# Fitting a minibinder to an AraC-type domain

The target is an Actinomycetota protein containing an AraC-type arabinose-binding/dimerisation domain. Its site combines strands, their neighbouring loops and helical segments, and the binder is an 85-residue miniprotein with three helices.

Target sequence: MGFTNKSTAETQDFGLAVDRSADLDDITVNFVSIRETHSLKDALAGLPNGQCACPHWGYVLAGTLTVDYGDREESYGPGDAFYMTPGHVPTAEAGSEFVQFSPKDQLAATVAAIQAHMQQLQQA

Starting binder, the initial running best: SMARIIRRIRRLIRKIVRVMTALVQTPRGDKRRQARLSRRYKRLARQLRRAIRALKRLDPNGPKVKKYEAIYRFQHSALFALAFQ

A model of the two together, with the target as the first chain:
Amino acid sequence: MGFTNKSTAETQDFGLAVDRSADLDDITVNFVSIRETHSLKDALAGLPNGQCACPHWGYVLAGTLTVDYGDREESYGPGDAFYMTPGHVPTAEAGSEFVQFSPKDQLAATVAAIQAHMQQLQQA
Amino acid sequence: SMARIIRRIRRLIRKIVRVMTALVQTPRGDKRRQARLSRRYKRLARQLRRAIRALKRLDPNGPKVKKYEAIYRFQHSALFALAFQ
């Protein structure tokens, strides 16, 4: 299937954020709803340069998505299409709604790295 | 005592990791389990914040306070990182 929809994509509700996702061939589509403002700085701290290397293409439906590249910052508001290039740390404002498209394998590797660090905390 | 607070903090960290692991492993269609685990995460996170504050009152510049604050920030942020990156 060459399309997906927020209403039919598979939902994972984490409480503070909601992800609705589907794979379109090699691309993962995420419809993201943010309930509380959050910067991913702390989640990404264990990655090279504390940044996400996975590119995201997307579109903001509501709210604000701010991206720190270290040497510059970009902000995306409703109606903006964006290309979030490798080397980013995003912050999403409460009430933000956006869709992003990512290479499936690169996205999975990023998430797996964060999960691996989380599992190490069991030994803290 | 400081030792008792530290043991409580460590126990709460482990419980949160188990809840987040269970949440990630929950099938996307199981909305009841997702909601139950999300509520448990929120409760445990509040308890962890309070325990760290109690430790900070006893040892405000201690290295364990800094360590546990960093772990709390990571665990909280990692939950969001499951949705966007």

Every structure and outcome here comes from computer prediction, and none from measurement.

## The third helix and the tail

Problem 1. What does methionine in place of Gln75, in the third helix, do?

Solution. Computed binding stays about level, and the starting design is kept. Both side chains rest against target Leu121, suggesting that the glutamine's polar tip is dispensable.

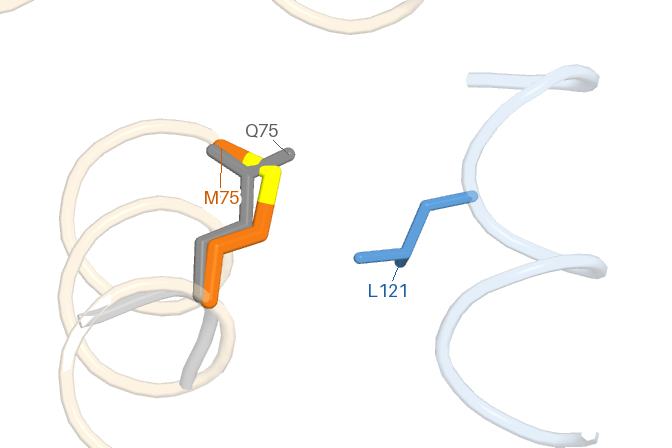
Methionine (orange) in place of Gln75 (gray), with target Leu121 in blue. These views use one predicted model apiece and draw its polar contacts as dashes; the text counts only contacts that most of the models share.

Problem 2. How does histidine in place of Ala83, at the end of that helix, fare?

Solution. There is little change in computed binding, so alanine stays. Histidine keeps alanine's contact with target Phe14 and adds hydrogen bonds to target Asp19 and the Ala17 backbone. Contacts lost along the binder's first helix may offset these gains.

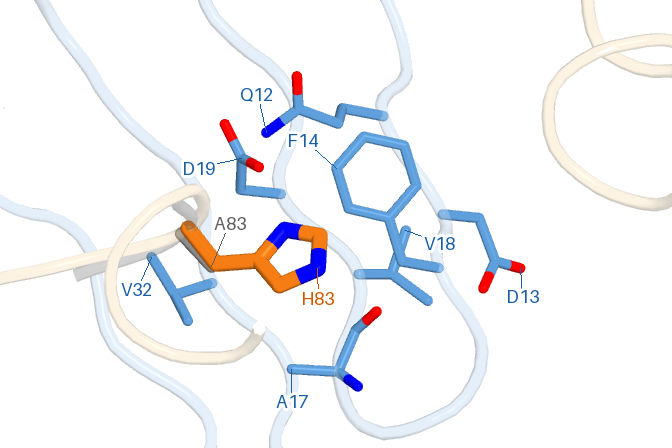
Histidine in place of Ala83, near target Phe14, Ala17 and Asp19.

Problem 3. What about histidine in place of Gln85, the tip of the tail?

Solution. Computed binding goes down. Like glutamine, histidine touches target Leu107 and Thr110 and hydrogen-bonds through its backbone to target His88; it also reaches target Cys52. Elsewhere, contacts with target Gln122 and Glu36 are lost, but the local picture does not explain the decline.

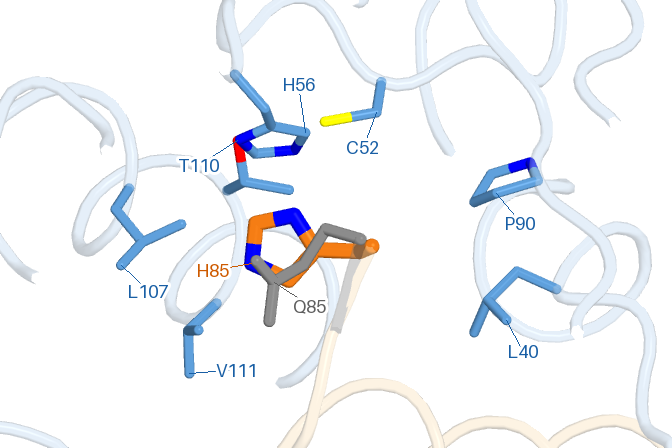
Histidine in place of Gln85, among target Cys52, Leu107 and Thr110.

Problem 4. Along the third helix and tail, a mutant has leucine in place of Phe74, valine in place of Phe80 and isoleucine in place of Phe84. What follows?

Solution. Computed binding drops steeply. Originally, Phe74 nestles against target Ile114, Met118 and Leu121, Phe80 against target Leu16 and His38, and Phe84 in a hydrophobic pocket. The mutant cannot be placed reliably on the target. Smaller aliphatic groups may fill these spaces poorly, though no one mutation can be blamed.

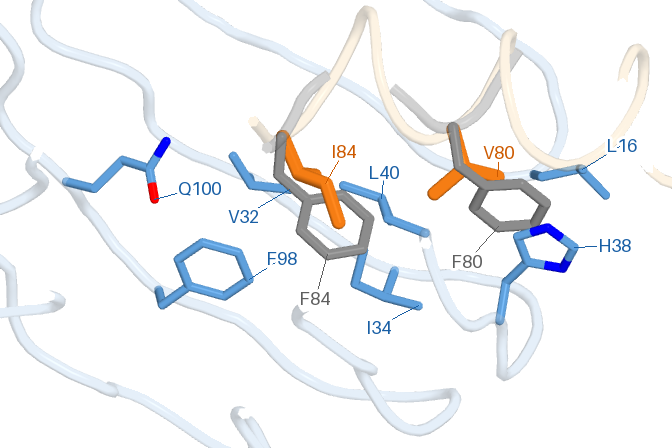
Isoleucine in place of Phe84 and valine in place of Phe80, with target Leu16, Val32, His38 and Phe98.

Problem 5. What comes of glutamine in place of Ser38 in the second helix, plus aspartate in place of Leu82 and glycine in place of Ala83 in the third?

Solution. The result is a large fall in computed binding. Glutamine touches target Phe14 but loses serine's hydrogen bond to its backbone. Positions 82 and 83 stop packing against that residue: aspartate sits near the similarly negative target Asp19, while glycine's backbone bonds to target Gln100. Repulsion and lost packing may both contribute.

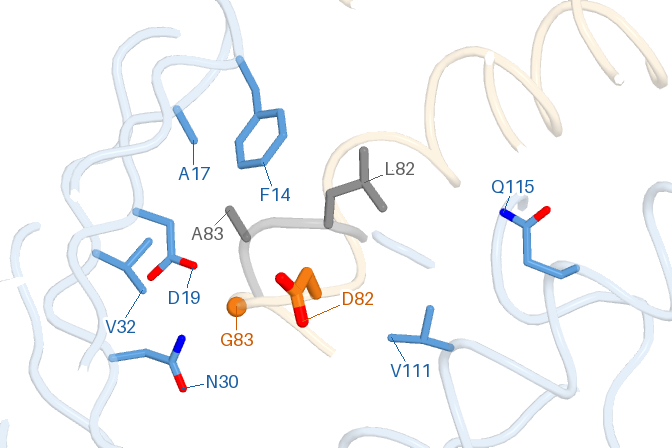
Glycine in place of Ala83 and aspartate in place of Leu82, near target Phe14 and Asp19.

Problem 6. What is the effect of histidine in place of Phe80, in the third helix?

Solution. Computed binding goes far down. Phenylalanine covers target Leu16, Ala17, Glu36 and His38, whereas histidine retains only Leu16 and His38. A smaller, more polar ring probably covers this surface less well.

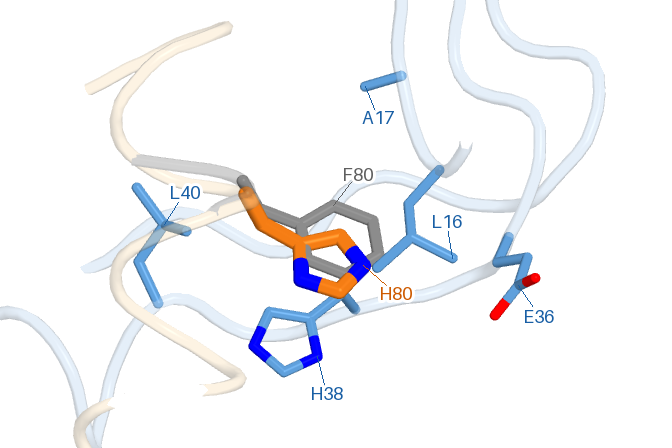
Histidine in place of Phe80, with target Leu16, Ala17, Glu36 and His38.

Problem 7. And tryptophan in place of the neighbouring Leu79?

Solution. Down goes computed binding, by a wide margin. Tryptophan keeps leucine's contact with target Phe14 and adds a hydrogen bond to its backbone. However, the first helix loses contacts with target Gln119, Leu121 and Ala124, so the bulky ring may shift how the binder sits.

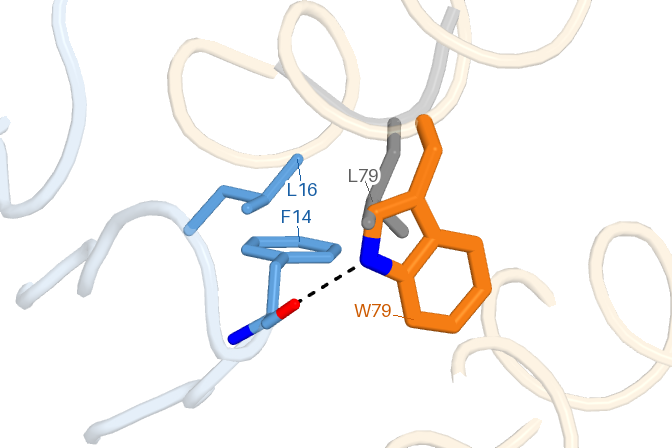
Tryptophan in place of Leu79, beside target Phe14 and Leu16.

Problem 8. Does glutamine in place of Ser77, also in the third helix, change anything?

Solution. Computed binding falls sharply. Serine hydrogen-bonds to target His38 and the Ala43 backbone. Glutamine gains bonds to target Ser39 and Asp42 but gives up His38. The spot seems to suit a short side chain, and extra hydrogen bonds need not mean a better fit.

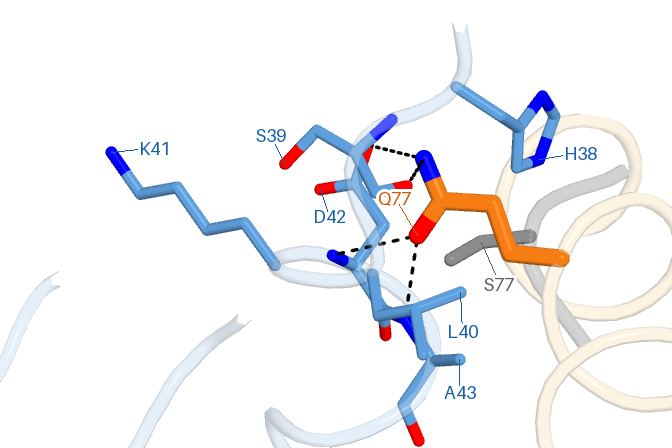
Glutamine in place of Ser77, with target His38, Ser39, Asp42 and Ala43.

Problem 9. What does glycine in place of Ala83 do alone?

Solution. It sends computed binding far down. Alanine leans on target Phe14, which glycine only grazes. Since histidine is tolerated here, the position probably needs a side chain, either for packing or to steady the helix end, which glycine tends to loosen.

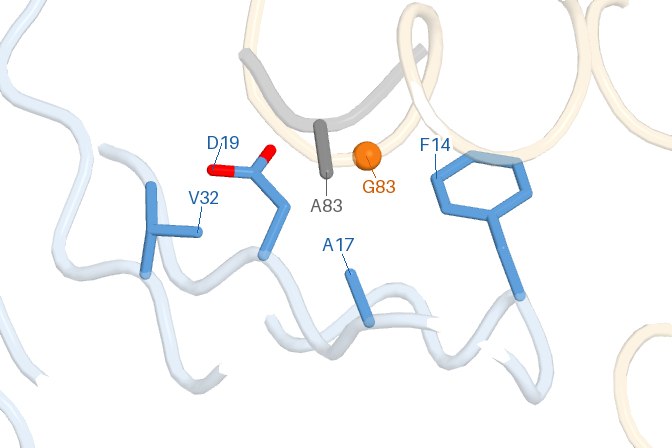
Glycine in place of Ala83, near target Phe14, Asp19 and Val32.

Problem 10. How does methionine in place of Phe84, in the tail, compare?

Solution. Computed binding is much lower, and the starting design remains the running best. Phenylalanine fills a pocket of target Val32, Ile34, Leu40, Pro90, Ala92 and Phe98. Methionine engages only Val32, and binder Gln85 loses its bond to target His88. Hydrophobicity alone apparently cannot replace the broad, rigid ring.

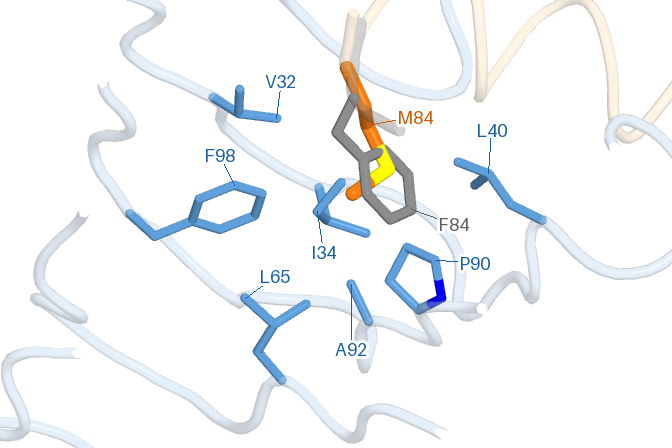
Methionine in place of Phe84, among target Val32, Ile34, Leu40, Pro90 and Phe98.

## The first two helices and their connecting loop

Problem 11. What happens with lysine in place of Val24, in the first helix?

Solution. Computed binding goes up, making this mutant the running best. Both residues lie against target Gln115. Elsewhere, binder Arg14 gains a hydrogen bond to the target Ala124 backbone and binder Gln75 reaches target Met118, so the benefit may be indirect.

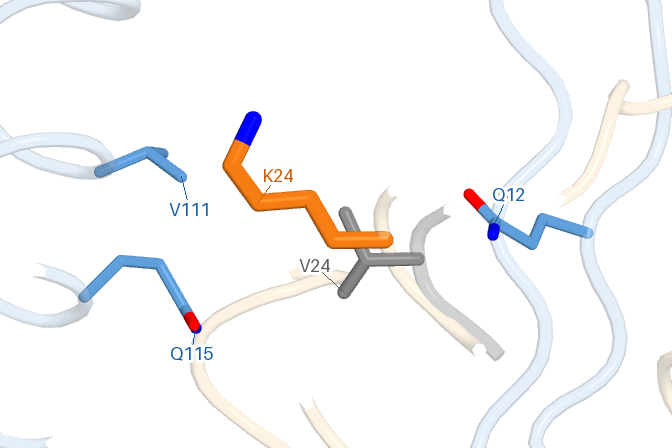
Lysine in place of Val24, with target Gln12, Val111 and Gln115.

Problem 12. Take lysine in place of Arg18 and phenylalanine in place of Met20 in the first helix, with lysine in place of Arg28 in the loop. What results?

Solution. Computed binding holds roughly steady, and none of these is kept. Position 18 hardly engages the target either way. Phenylalanine adds target Gln115 to methionine's contact with target Met118, while Lys28 lacks arginine's salt bridge to target Asp19. Gain and loss may cancel.

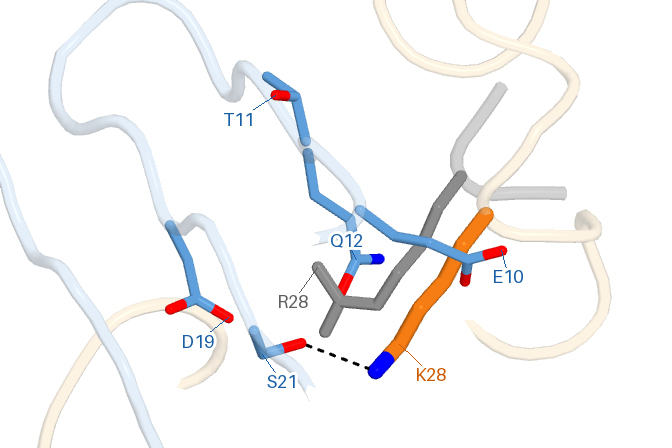
Lysine in place of Arg28, near target Glu10, Gln12, Asp19 and Ser21.

Problem 13. What if phenylalanine in place of Met20 comes with arginine in place of Lys31 and leucine in place of Lys42, both in the second helix?

Solution. Computed binding rises, and all three mutations enter the running best. Phenylalanine again spans target Gln115 and Met118. Where the lysines made little contact, arginine meets target Thr11 and leucine finds a hydrophobic partner in target Leu16. Binder Arg28 switches its salt bridge from target Asp19 to Asp23. Broader packing plausibly helps, but the credit cannot be divided.

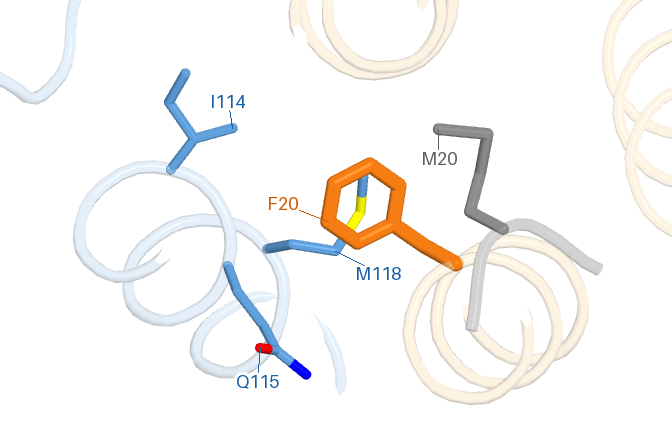
Phenylalanine in place of Met20, with target Ile114, Gln115 and Met118.

## Across the first and third helices

Problem 14. What does threonine in place of Arg73, in the third helix, bring?

Solution. Computed binding goes down, so arginine stays. Threonine still touches target Asp42 but, being uncharged, cannot form arginine's salt bridge with it. That loss is the likely cause.

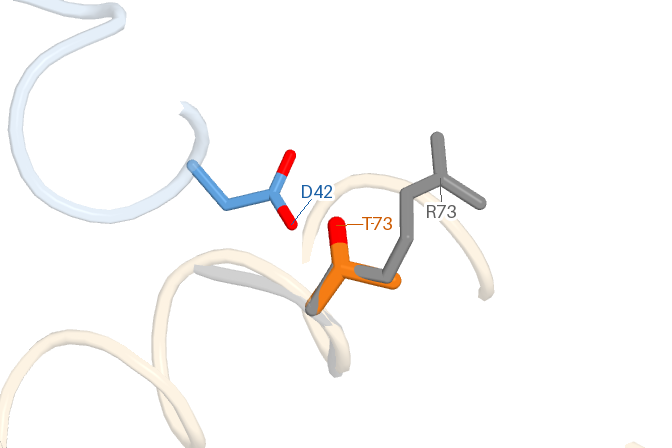
Threonine in place of Arg73, beside target Asp42.

Problem 15. Valine in place of Lys24 restores the starting residue in the first helix. How does it fare?

Solution. Computed binding goes up, and this mutant becomes the running best. Lysine touches target Val111 and Gln115, valine only Val111. Meanwhile binder Phe20 reaches target Ile114, and binder Ile13 and Arg14 engage target Ala124. Because the opposite swap helps in the starting design, the preference probably depends on the other mutations now present, perhaps Phe20 one turn away.

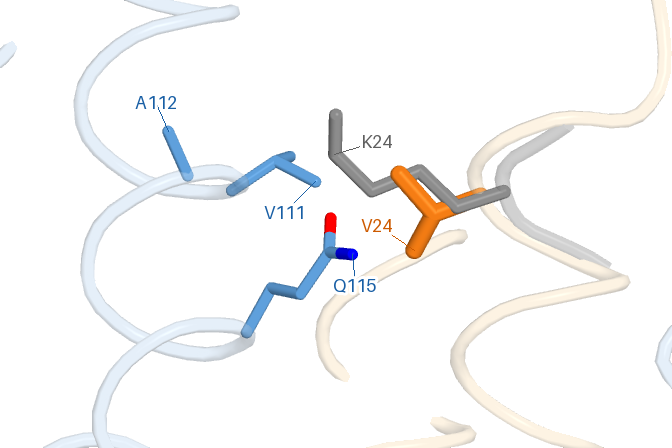
Valine in place of Lys24, with target Val111, Ala112 and Gln115.

Problem 16. In the third helix, what do aspartate in place of Ser77, phenylalanine in place of Leu79 and serine in place of Phe80 do together?

Solution. They bring computed binding far down and are set aside. Aspartate loses serine's hydrogen bonds and puts negative charge beside target Asp42. Phe79 still meets target Phe14, while Ser80 bonds to target His38 but loses target Ala17. Repulsion and the missing ring at 80 are plausible causes, though neither is isolated.

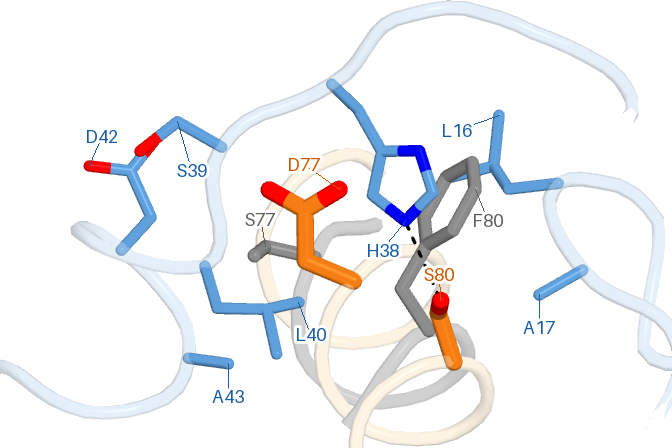
Aspartate in place of Ser77 and serine in place of Phe80, near target Leu16, His38 and Asp42.

## The whole interface

The best design is the mutant of Problem 15, with computed binding far above the start. It carries Phe20, Arg31 and Leu42, and position 24 is back to valine.

Final binder: SMARIIRRIRRLIRKIVRVFTALVQTPRGDRRRQARLSRRYLRLARQLRRAIRALKRLDPNGPKVKKYEAIYRFQHSALFALAFQ

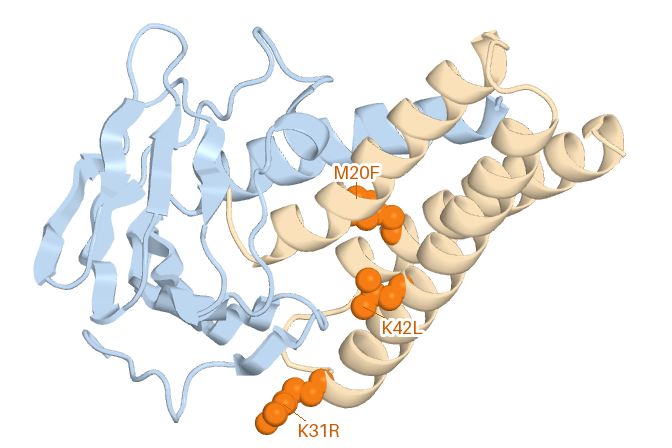
The final complex, with the target pale blue, the binder pale orange and side chains that differ from the start as orange spheres.

The predictions favor a binder anchored by its third helix and tail, with Phe84 in the hydrophobic pocket and Phe80 over target Leu16 and His38. Binder Phe74 also packs broadly, though it is never varied alone. Around these, they favor a small hydrogen-bonding serine at 77, a positive charge at 73 facing target Asp42, and glutamine over histidine at 85. Against target Phe14, they favor leucine at 79 and at least a methyl group at 83.

On the other helices, Phe20, Arg31 and Leu42 are favored as a set, with valine at 24 in their company. The predictions argue against replacing the anchoring rings with smaller groups, against tryptophan at 79, glutamine at 77 or glycine at 83, and, less certainly, against acidic residues beside target Asp19 or Asp42.